An arginine on one helix of the target, an HTH APSES-type domain-containing protein from Lichtheimia, set a positive charge beside a patch of isoleucines and a tyrosine. The binder facing it was a nanobody, numbered here sequentially rather than by an antibody scheme.

Target: MDPINRQPHEPTLAAFYWEDQSTLCYHLDVNGILVSRRHDNDMVNGTKLLNLTGISRTRRDTILRGIENGVVIRVGPLHLKGIWIPYHSALELANGYDIMDRVRPLFVENPSEVVSWAATAQYNRLPASSSL

Starting nanobody: QVQLQESGGGLVQPGGSLRLSCAASGDTSNIVSMGWYRQAPGHQRELVAVKILENITGYTESVKGRFTISRDNARKMVYLQMNSLKPEDTAVYYCNAEKVNRGSGGGELDEYWGQGTQVTVSS

Structure prediction before any mutation:
């Protein structure tokens, strides 16, 4: 039987160490868009979050520039670049624009408890390390 | 359907102030943003100020520090306080609202526009 049936029950949340910012990050792959949350301050990559919407690039930029305490990251891996926004701002965007069902694992209280080791190994090109 | 009605436009001298108001009526559920755009003769319509969700505010650079947008959710109103007006602010000002289409899964929006109100800053 072809494995057309994806693994819908495995968490898609993976972990990544962000060397430049000295923090663990959690990322969720939503139809090829990696949306990340950093562990040290819970900020979320708002640029990638809004890329999940059908909103125009100009409107997405307007939204992100209107959020207080945004931090622009211009260098590094593509999925980490963008305007990082506070956790609660990201949560408001996800709920307000009706995309929360697609990104819910990113907003759990303890992301480390839901990280998939298989997804983490695949993302980081590590061997399947669940065997220790 | 949402209907938007602007008021408060007019003629002012440079350095003066105006307050624009926009009232939303009809089915105002799921409005995610309300704001103001303007269009001067020979120019494209441009964003001036927008309130998005509860606490997100955007301004175009040329109006920062001079214009203030505010929203009264109970009255379904949005306001634009325009201070230190310049001749360059002369335009038709349009109220805009966006509603999210719940259940679409993609963050799709419907836009609504008012008829516009003229602001003229004469030197």
């Amino acid at each position: 039987m072809d494995p057309i049936n994806r693994q819908p029950h495995e968490p898609t949340l993976a972990a990544f160490y962000w060397e430049d910012q000295s923090t663990l990050c959690y990322h969720l792959d939503v139809n090829g868009i990696l949306v990340s949350r950093r562990h040290d301050n819970d900020m979320v990559n708002g640029t990638k979050l809004l890329n999940l919407t059908g909103i125009s690039r100009t409107r997405r930029d307007t939204i992100l520039r209107g959020i207080e305490n945004g931090v622009v990251i211009r260098v590094g891996p593509l999925h980490l670049k963008g305007i990082w926004i506070p956790y609660h701002s990201a949560l408001e965007l996800a709920n307000g624009y009706d995309i929360m069902d697609r990104v819910r694992p990113l907003f759990v209280e303890n992301p480390s408890e839901v990280v998939s080791w298989a997804a983490t190994a695949q993302y980081n090109r590590l061997p399947a390390s669940s065997s220790l | 359907q949402v209907q938007l009605q602007e008021s408060g436009g007019g003629l002012v001298q440079p350095g003066g102030s105006l307050r624009l108001s926009c009232a939303a009526s009809g089915d105002t559920s799921n409005i995610v943003s309300m704001g103001w755009y303007r269009q001067a003769p020979g120019h494209q319509r441009e964003l001036v100020a927008v309130k998005i969700l509860e606490n997100i505010t955007g301004y175009t650079e040329s109006v920062k520090g001079r214009f203030t947008i505010s929203r009264d959710n109970a009255r379904k109103m949005v306001y634009l306080q325009m201070n230190s007006l310049k001749p360059e602010d002369t335009a038709v000002y349009y109220c805009n609202a966006e509603k999210v289409n719940r259940g679409s899964g993609g963050g799709e929006l419907d836009e609504y526009w008012g008829q516009g109100t003229q602001v003229t800053v004469s030197s």

That arginine, R59, met the binder's Y37 and E98. The tyrosine, Y97, lay against binder V32, I52, V100 and L109, while CDR3 reached target G54, D98 and R102. All structures were computed, and each change's effect was inferred from how a predictive model rated the interface, not measured. Each variant was built on and compared with the best design so far, called the reference.

## Variant 1: two glutamates

The swaps were E54G and E111D, at binder residues that only grazed target E92 and R59, respectively. Computed binding went down. Neither replacement made a steady contact, and the loss of such marginal contacts offered little explanation.

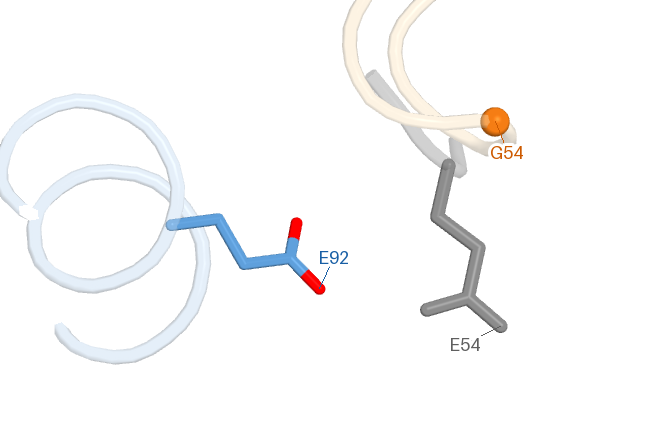
E54G near target E92, with the old side chain gray, the new orange and target residues blue. Only one of the repeated predictions is pictured each time, with dashes for its possible hydrogen bonds; some don't hold up in repeat predictions, and the text doesn't count them.

## Variant 2: position 56

I56T accompanied E111D. The CDR2 isoleucine had rested against target G66, I67 and L93. Predicted affinity was lower. T56 kept I67 and hydrogen-bonded to target E92, but both it and binder L53 lost L93. Reduced hydrophobic packing may have mattered, although E111D, common to both variants so far, was also suspect.

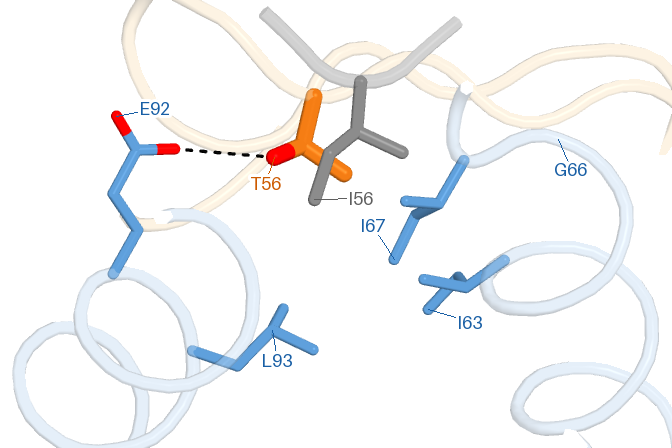
I56T with target I63, G66, I67, E92 and L93.

## Variant 3: aromatics in CDR3

E98Y replaced the salt-bridge partner of target R59, and N101F replaced a residue that brushed target D98. The pair was predicted to impair binding severely. No reliable bound arrangement emerged; either ring may have been too bulky.

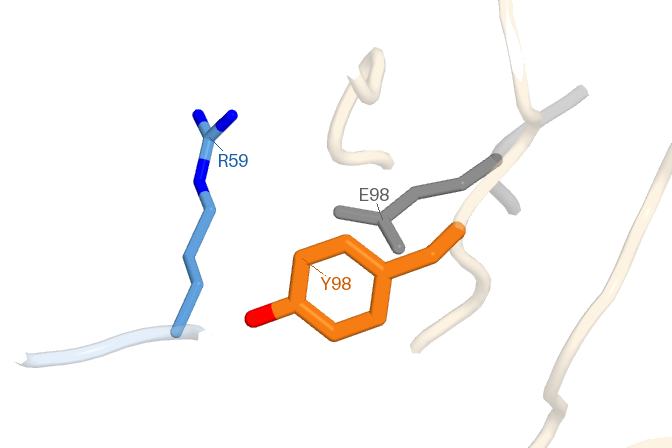
E98Y beside target R59.

## Variant 4: positions 98 and 109

E98H changed the same salt-bridging glutamate, while L109V shortened a leucine lying on target I55 and Y97. Computed binding went up, and this became the reference. H98 both hydrogen-bonded to R59 and packed against it, and V109 retained the leucine's partners. A compact polar ring may suit the arginine, though neither swap was tested alone.

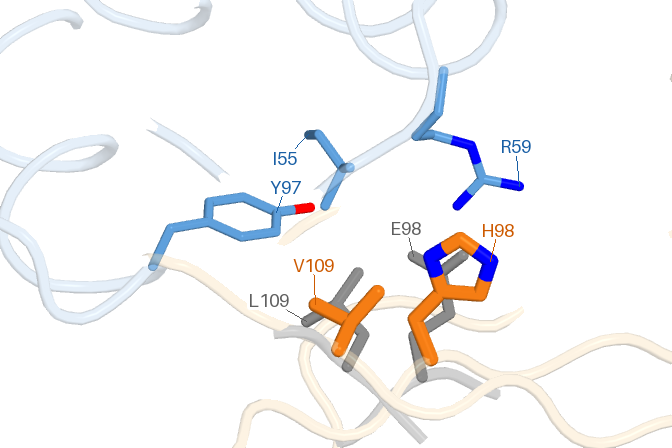
L109V and E98H with target I55, R59 and Y97.

## Variant 5: two glycines

G105D and G107N added side chains where the binder's backbone had hydrogen-bonded to target R102 and G54, respectively. Predicted affinity was far lower, and the complex could not be modelled confidently. Glycine permits backbone angles that other residues resist, and this loop may have needed them.

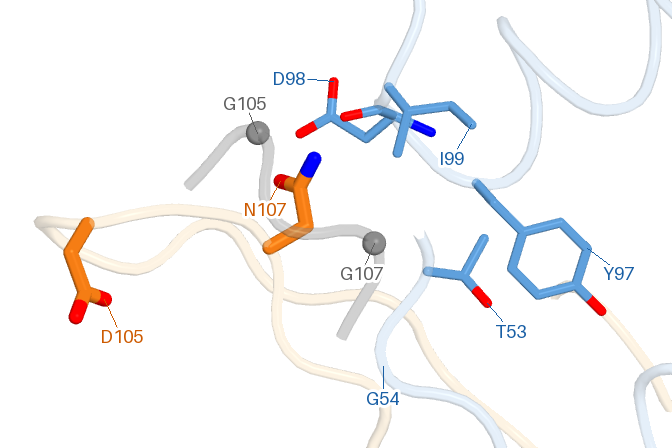
G107N and G105D laid onto the earlier design's pose, near target G54, D98 and I99.

## Variant 6: CDR2 and CDR3

I56L and T57P came with G105M and G107P. In the reference, I56 touched target I63, G66 and I67, T57 skimmed G66, and both glycines made their backbone bonds. Computed binding fell sharply, leaving no dependable pose. The prolines may have constrained the loops, but no single cause could be separated.

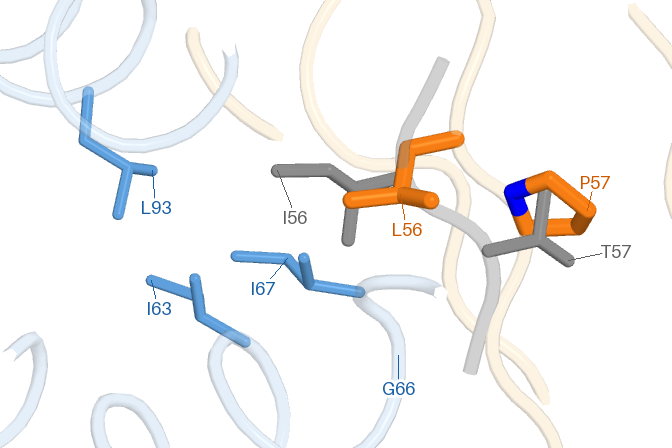
I56L and T57P overlaid on the earlier design's pose, with target I63, G66, I67 and L93.

## Variant 7: along CDR3

The swaps were R102K, G103I, G105R and G107A. Binder R102 had formed a salt bridge with target D98 and hydrogen bonds to the N95 and G96 backbone. G103 also bonded to D98, and the other glycines to target R102 and G54. The set was predicted to impair binding greatly, and its placement was uncertain. Lysine preserves charge but lacks arginine's fan of hydrogen-bond donors, which may have compounded the loss of glycines.

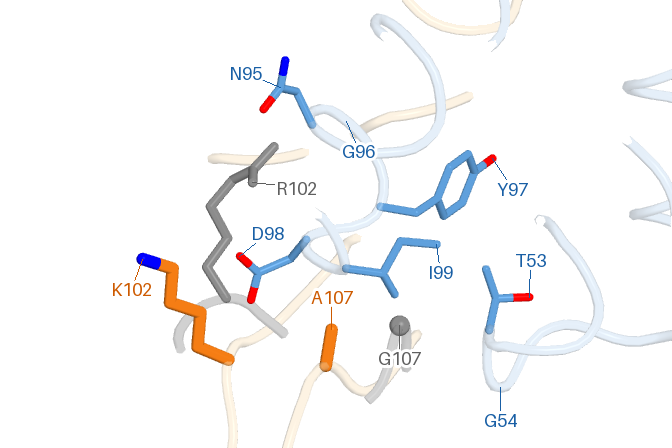
G107A and R102K placed on the earlier design's pose, near target G54, N95, G96 and D98.

## Variant 8: positions 55 and 105

N55D altered a binder residue barely reaching target E92, and G105P altered the glycine bonded to target R102. Predicted affinity was much lower. D55 brought like charges together at E92. Proline scarcely met R102, whose bond passed to binder G106, and the bonds from G103 to target D98 and G106 to target G54 vanished. Repulsion and loop distortion could both have contributed.

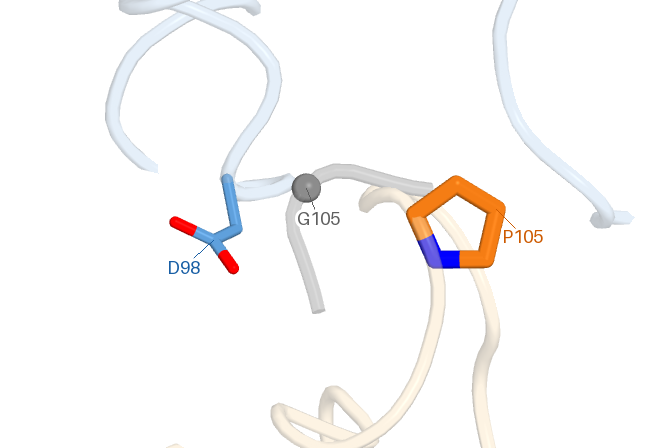
G105P near target D98.

## Variant 9: two valines

V32N and V100S replaced binder valines that lay against target Y97. Computed binding dropped steeply, with no trustworthy model of the complex. The aromatic ring probably needed nonpolar neighbours, which asparagine and serine supply poorly.

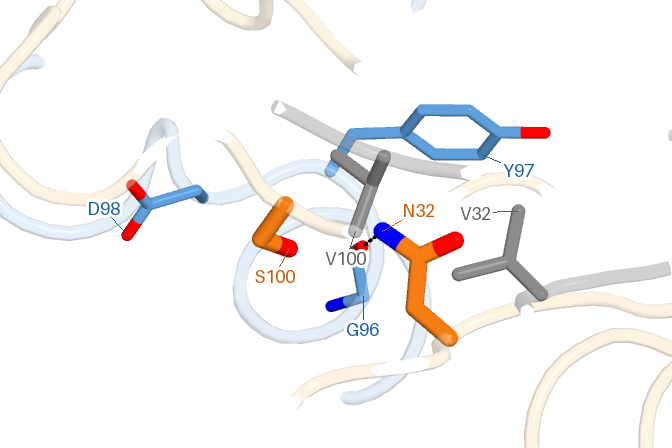
V32N and V100S with target G96, Y97 and D98.

## Variant 10: position 53 and CDR3

L53D joined R102K, G105A and G106A. The leucine had covered target E92, L93, G96 and Y97; the CDR3 residues had bonded around target D98, R102 and G54, respectively. Predicted affinity was far lower, and no convincing pose remained. Aspartate may have been unwelcome near E92, but the CDR3 swaps confounded that reading.

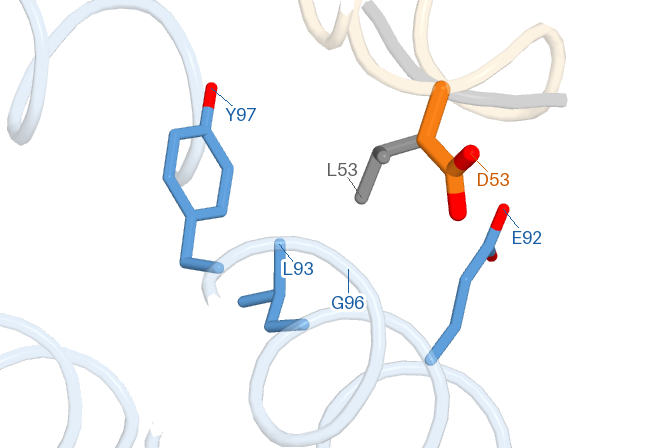
L53D superimposed on the earlier design's pose, with target E92, L93, G96 and Y97.

## Variant 11: positions 57 and 105

T57S trimmed a residue just brushing target G66, and G105L replaced the glycine bonded to target R102. Computed binding went down heavily, and the binder could not be placed reliably. Because T57S was conservative and peripheral, losing the glycine was the likelier cause.

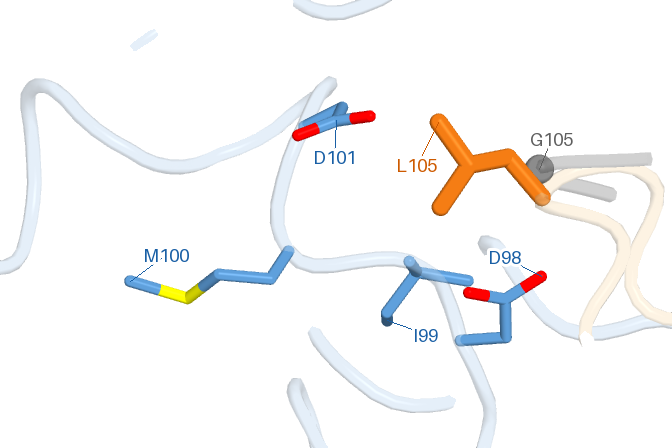
G105L set on the earlier design's pose, near target D98, I99, M100 and D101.

## Variant 12: positions 29 and 106

S29T changed a CDR1 residue with no lasting target contact, and G106K changed a glycine backbone-bonded to target G54. Together they were predicted to improve binding and entered the reference. K106 kept that bond and T29 stayed clear of the target, so the contacts left the gain unexplained.

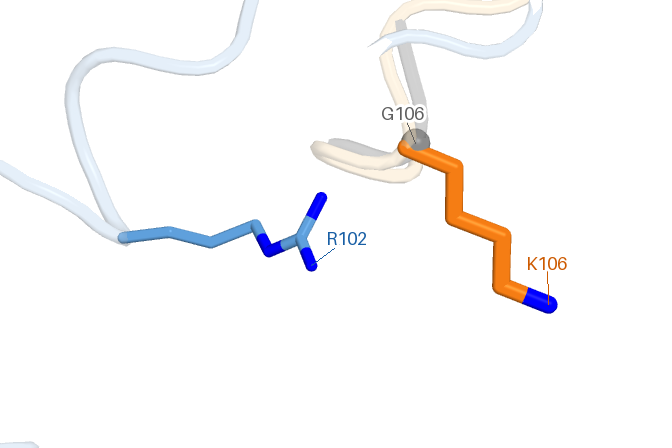
G106K near target R102.

## Variant 13: CDR1 and position 52

The swaps were S33D, M34V, G35A and I52V. S33 had hydrogen-bonded to target R59, M34 and G35 had no steady partners, and I52 lay on target I63 and Y97. Predicted affinity was higher, and all four were carried forward.

D33 formed a salt bridge with R59 and both hydrogen-bonded to and packed against Y97. V52 kept its partners, while V34 and A35 grazed R59. Binder L47 gained target T58 and R59, though L53 lost much of its packing. An acid serving both arginine and tyrosine was a plausible, unisolated source of the gain.

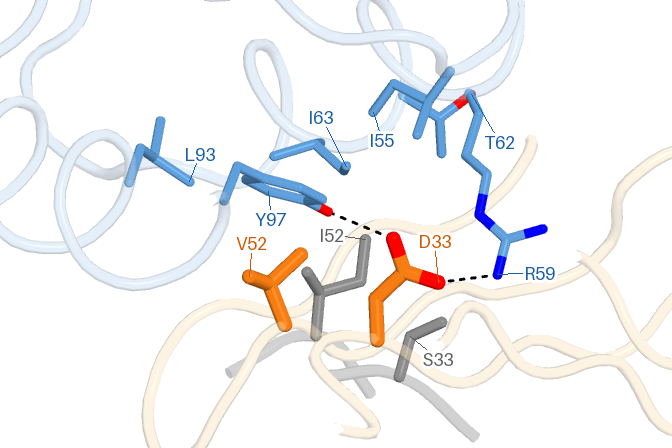
I52V and S33D with target R59, I63 and Y97.

## Variant 14: CDR1 and CDR3

V32N and V34W came with N101V and G107L. V32 had rested on target G96 and Y97, V34 and N101 had skimmed R59 and D98, and G107 had bonded to target G54. Computed binding went down. N32 lost Y97, while L107 exchanged the backbone bond for packing on target I99 and R102. As in variant 9, a polar residue at 32 may have left the tyrosine poorly covered.

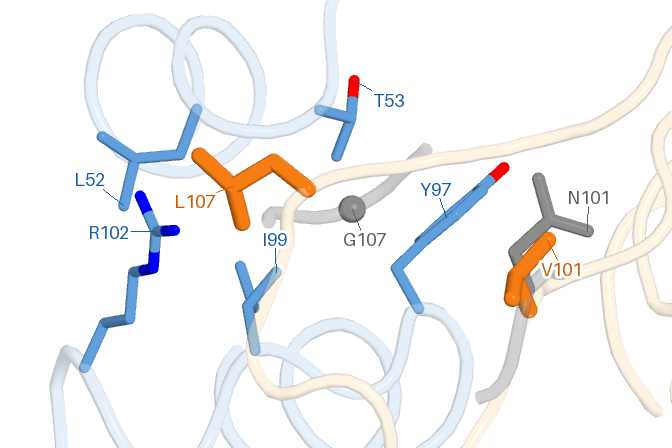
G107L and N101V near target Y97, I99 and R102.

## Variant 15: positions 106 and 109

K106R replaced a lysine now only loosely touching the target around T53 and R102, and V109L restored leucine where valine met target I55. Predicted affinity was essentially unchanged, and the reference stayed. L109 added contact with Y97. R106 bonded through its backbone to target R102 but brought positive charge close to it, and other CDR3 bonds shifted. Gains and losses may have cancelled.

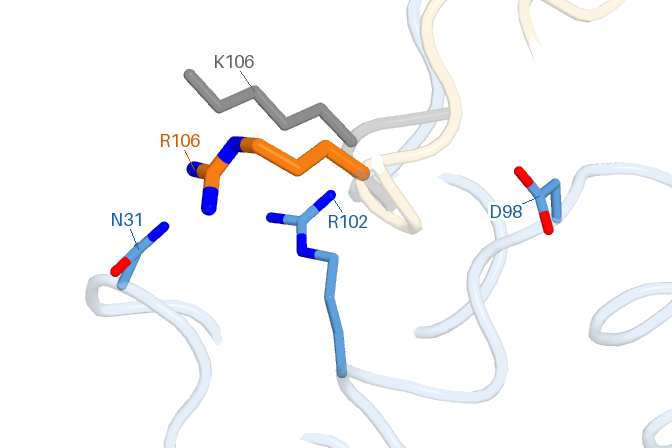
K106R near target N31, D98 and R102.

## Variant 16: across the loops

The swaps were D33E, V52S, Y59R and G105Y. D33 had engaged target R59 and Y97, and V52 had lain on I63 and Y97. Binder Y59 grazed target T62, and G105 now only brushed target D98, I99 and R102. The combination was predicted to impair binding greatly.

E33 kept the aspartate's interactions, S52 traded packing on Y97 for a hydrogen bond, and Y105 lay against target D98, D101 and R102. The added contacts did not explain the decline; lost nonpolar packing or loop strain might.

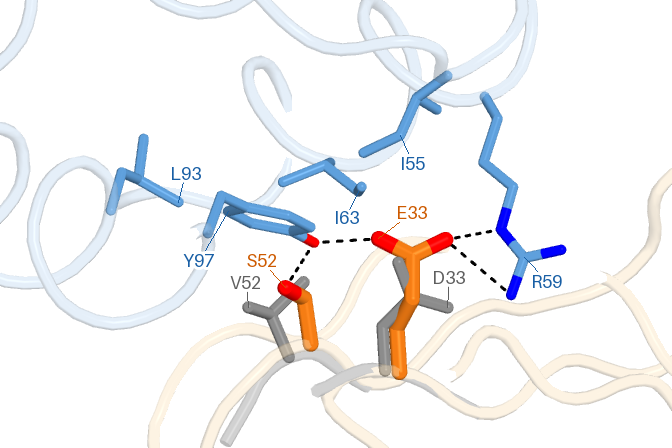
D33E and V52S with target R59, I63 and Y97.

## The resulting design

Variant 13 was the best overall, with a confidently modelled interface and far higher predicted affinity than the start. It carried S29T, S33D, M34V, G35A, I52V, E98H, G106K and L109V.

Final nanobody: QVQLQESGGGLVQPGGSLRLSCAASGDTTNIVDVAWYRQAPGHQRELVAVKVLENITGYTESVKGRFTISRDNARKMVYLQMNSLKPEDTAVYYCNAHKVNRGSGKGEVDEYWGQGTQVTVSS

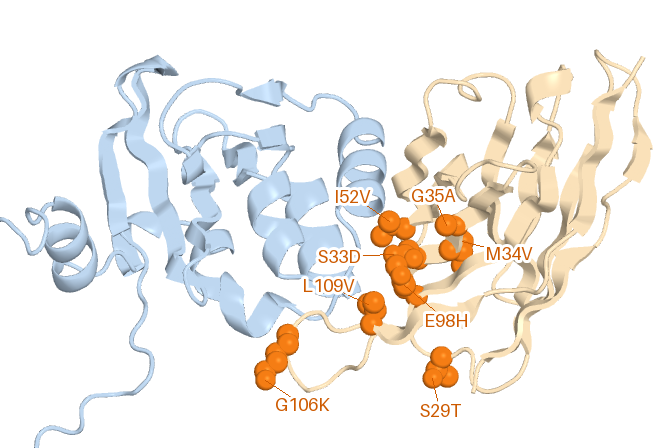
The final complex, target pale blue and binder pale orange, with side chains differing from the start as orange spheres.

The predictions favored surrounding target R59 with an acid and hydrogen-bonding partners: binder D33, Y37, N96 and H98. They favored nonpolar side chains at binder 32, 52 and 100 against Y97, at 47, 50 and 56 along T62, I63 and I67, and at 109 against I55. Target D98 was met by binder R102 and the backbone of G103, and target G54 by the backbone of G107.

Although these swaps always came in groups, the predictions argued against polar replacements for the hydrophobic contacts, acids near target E92, and changes to glycines 105 and 107. Every variant that replaced G105 had far lower computed binding, whereas position 106 accepted lysine or arginine.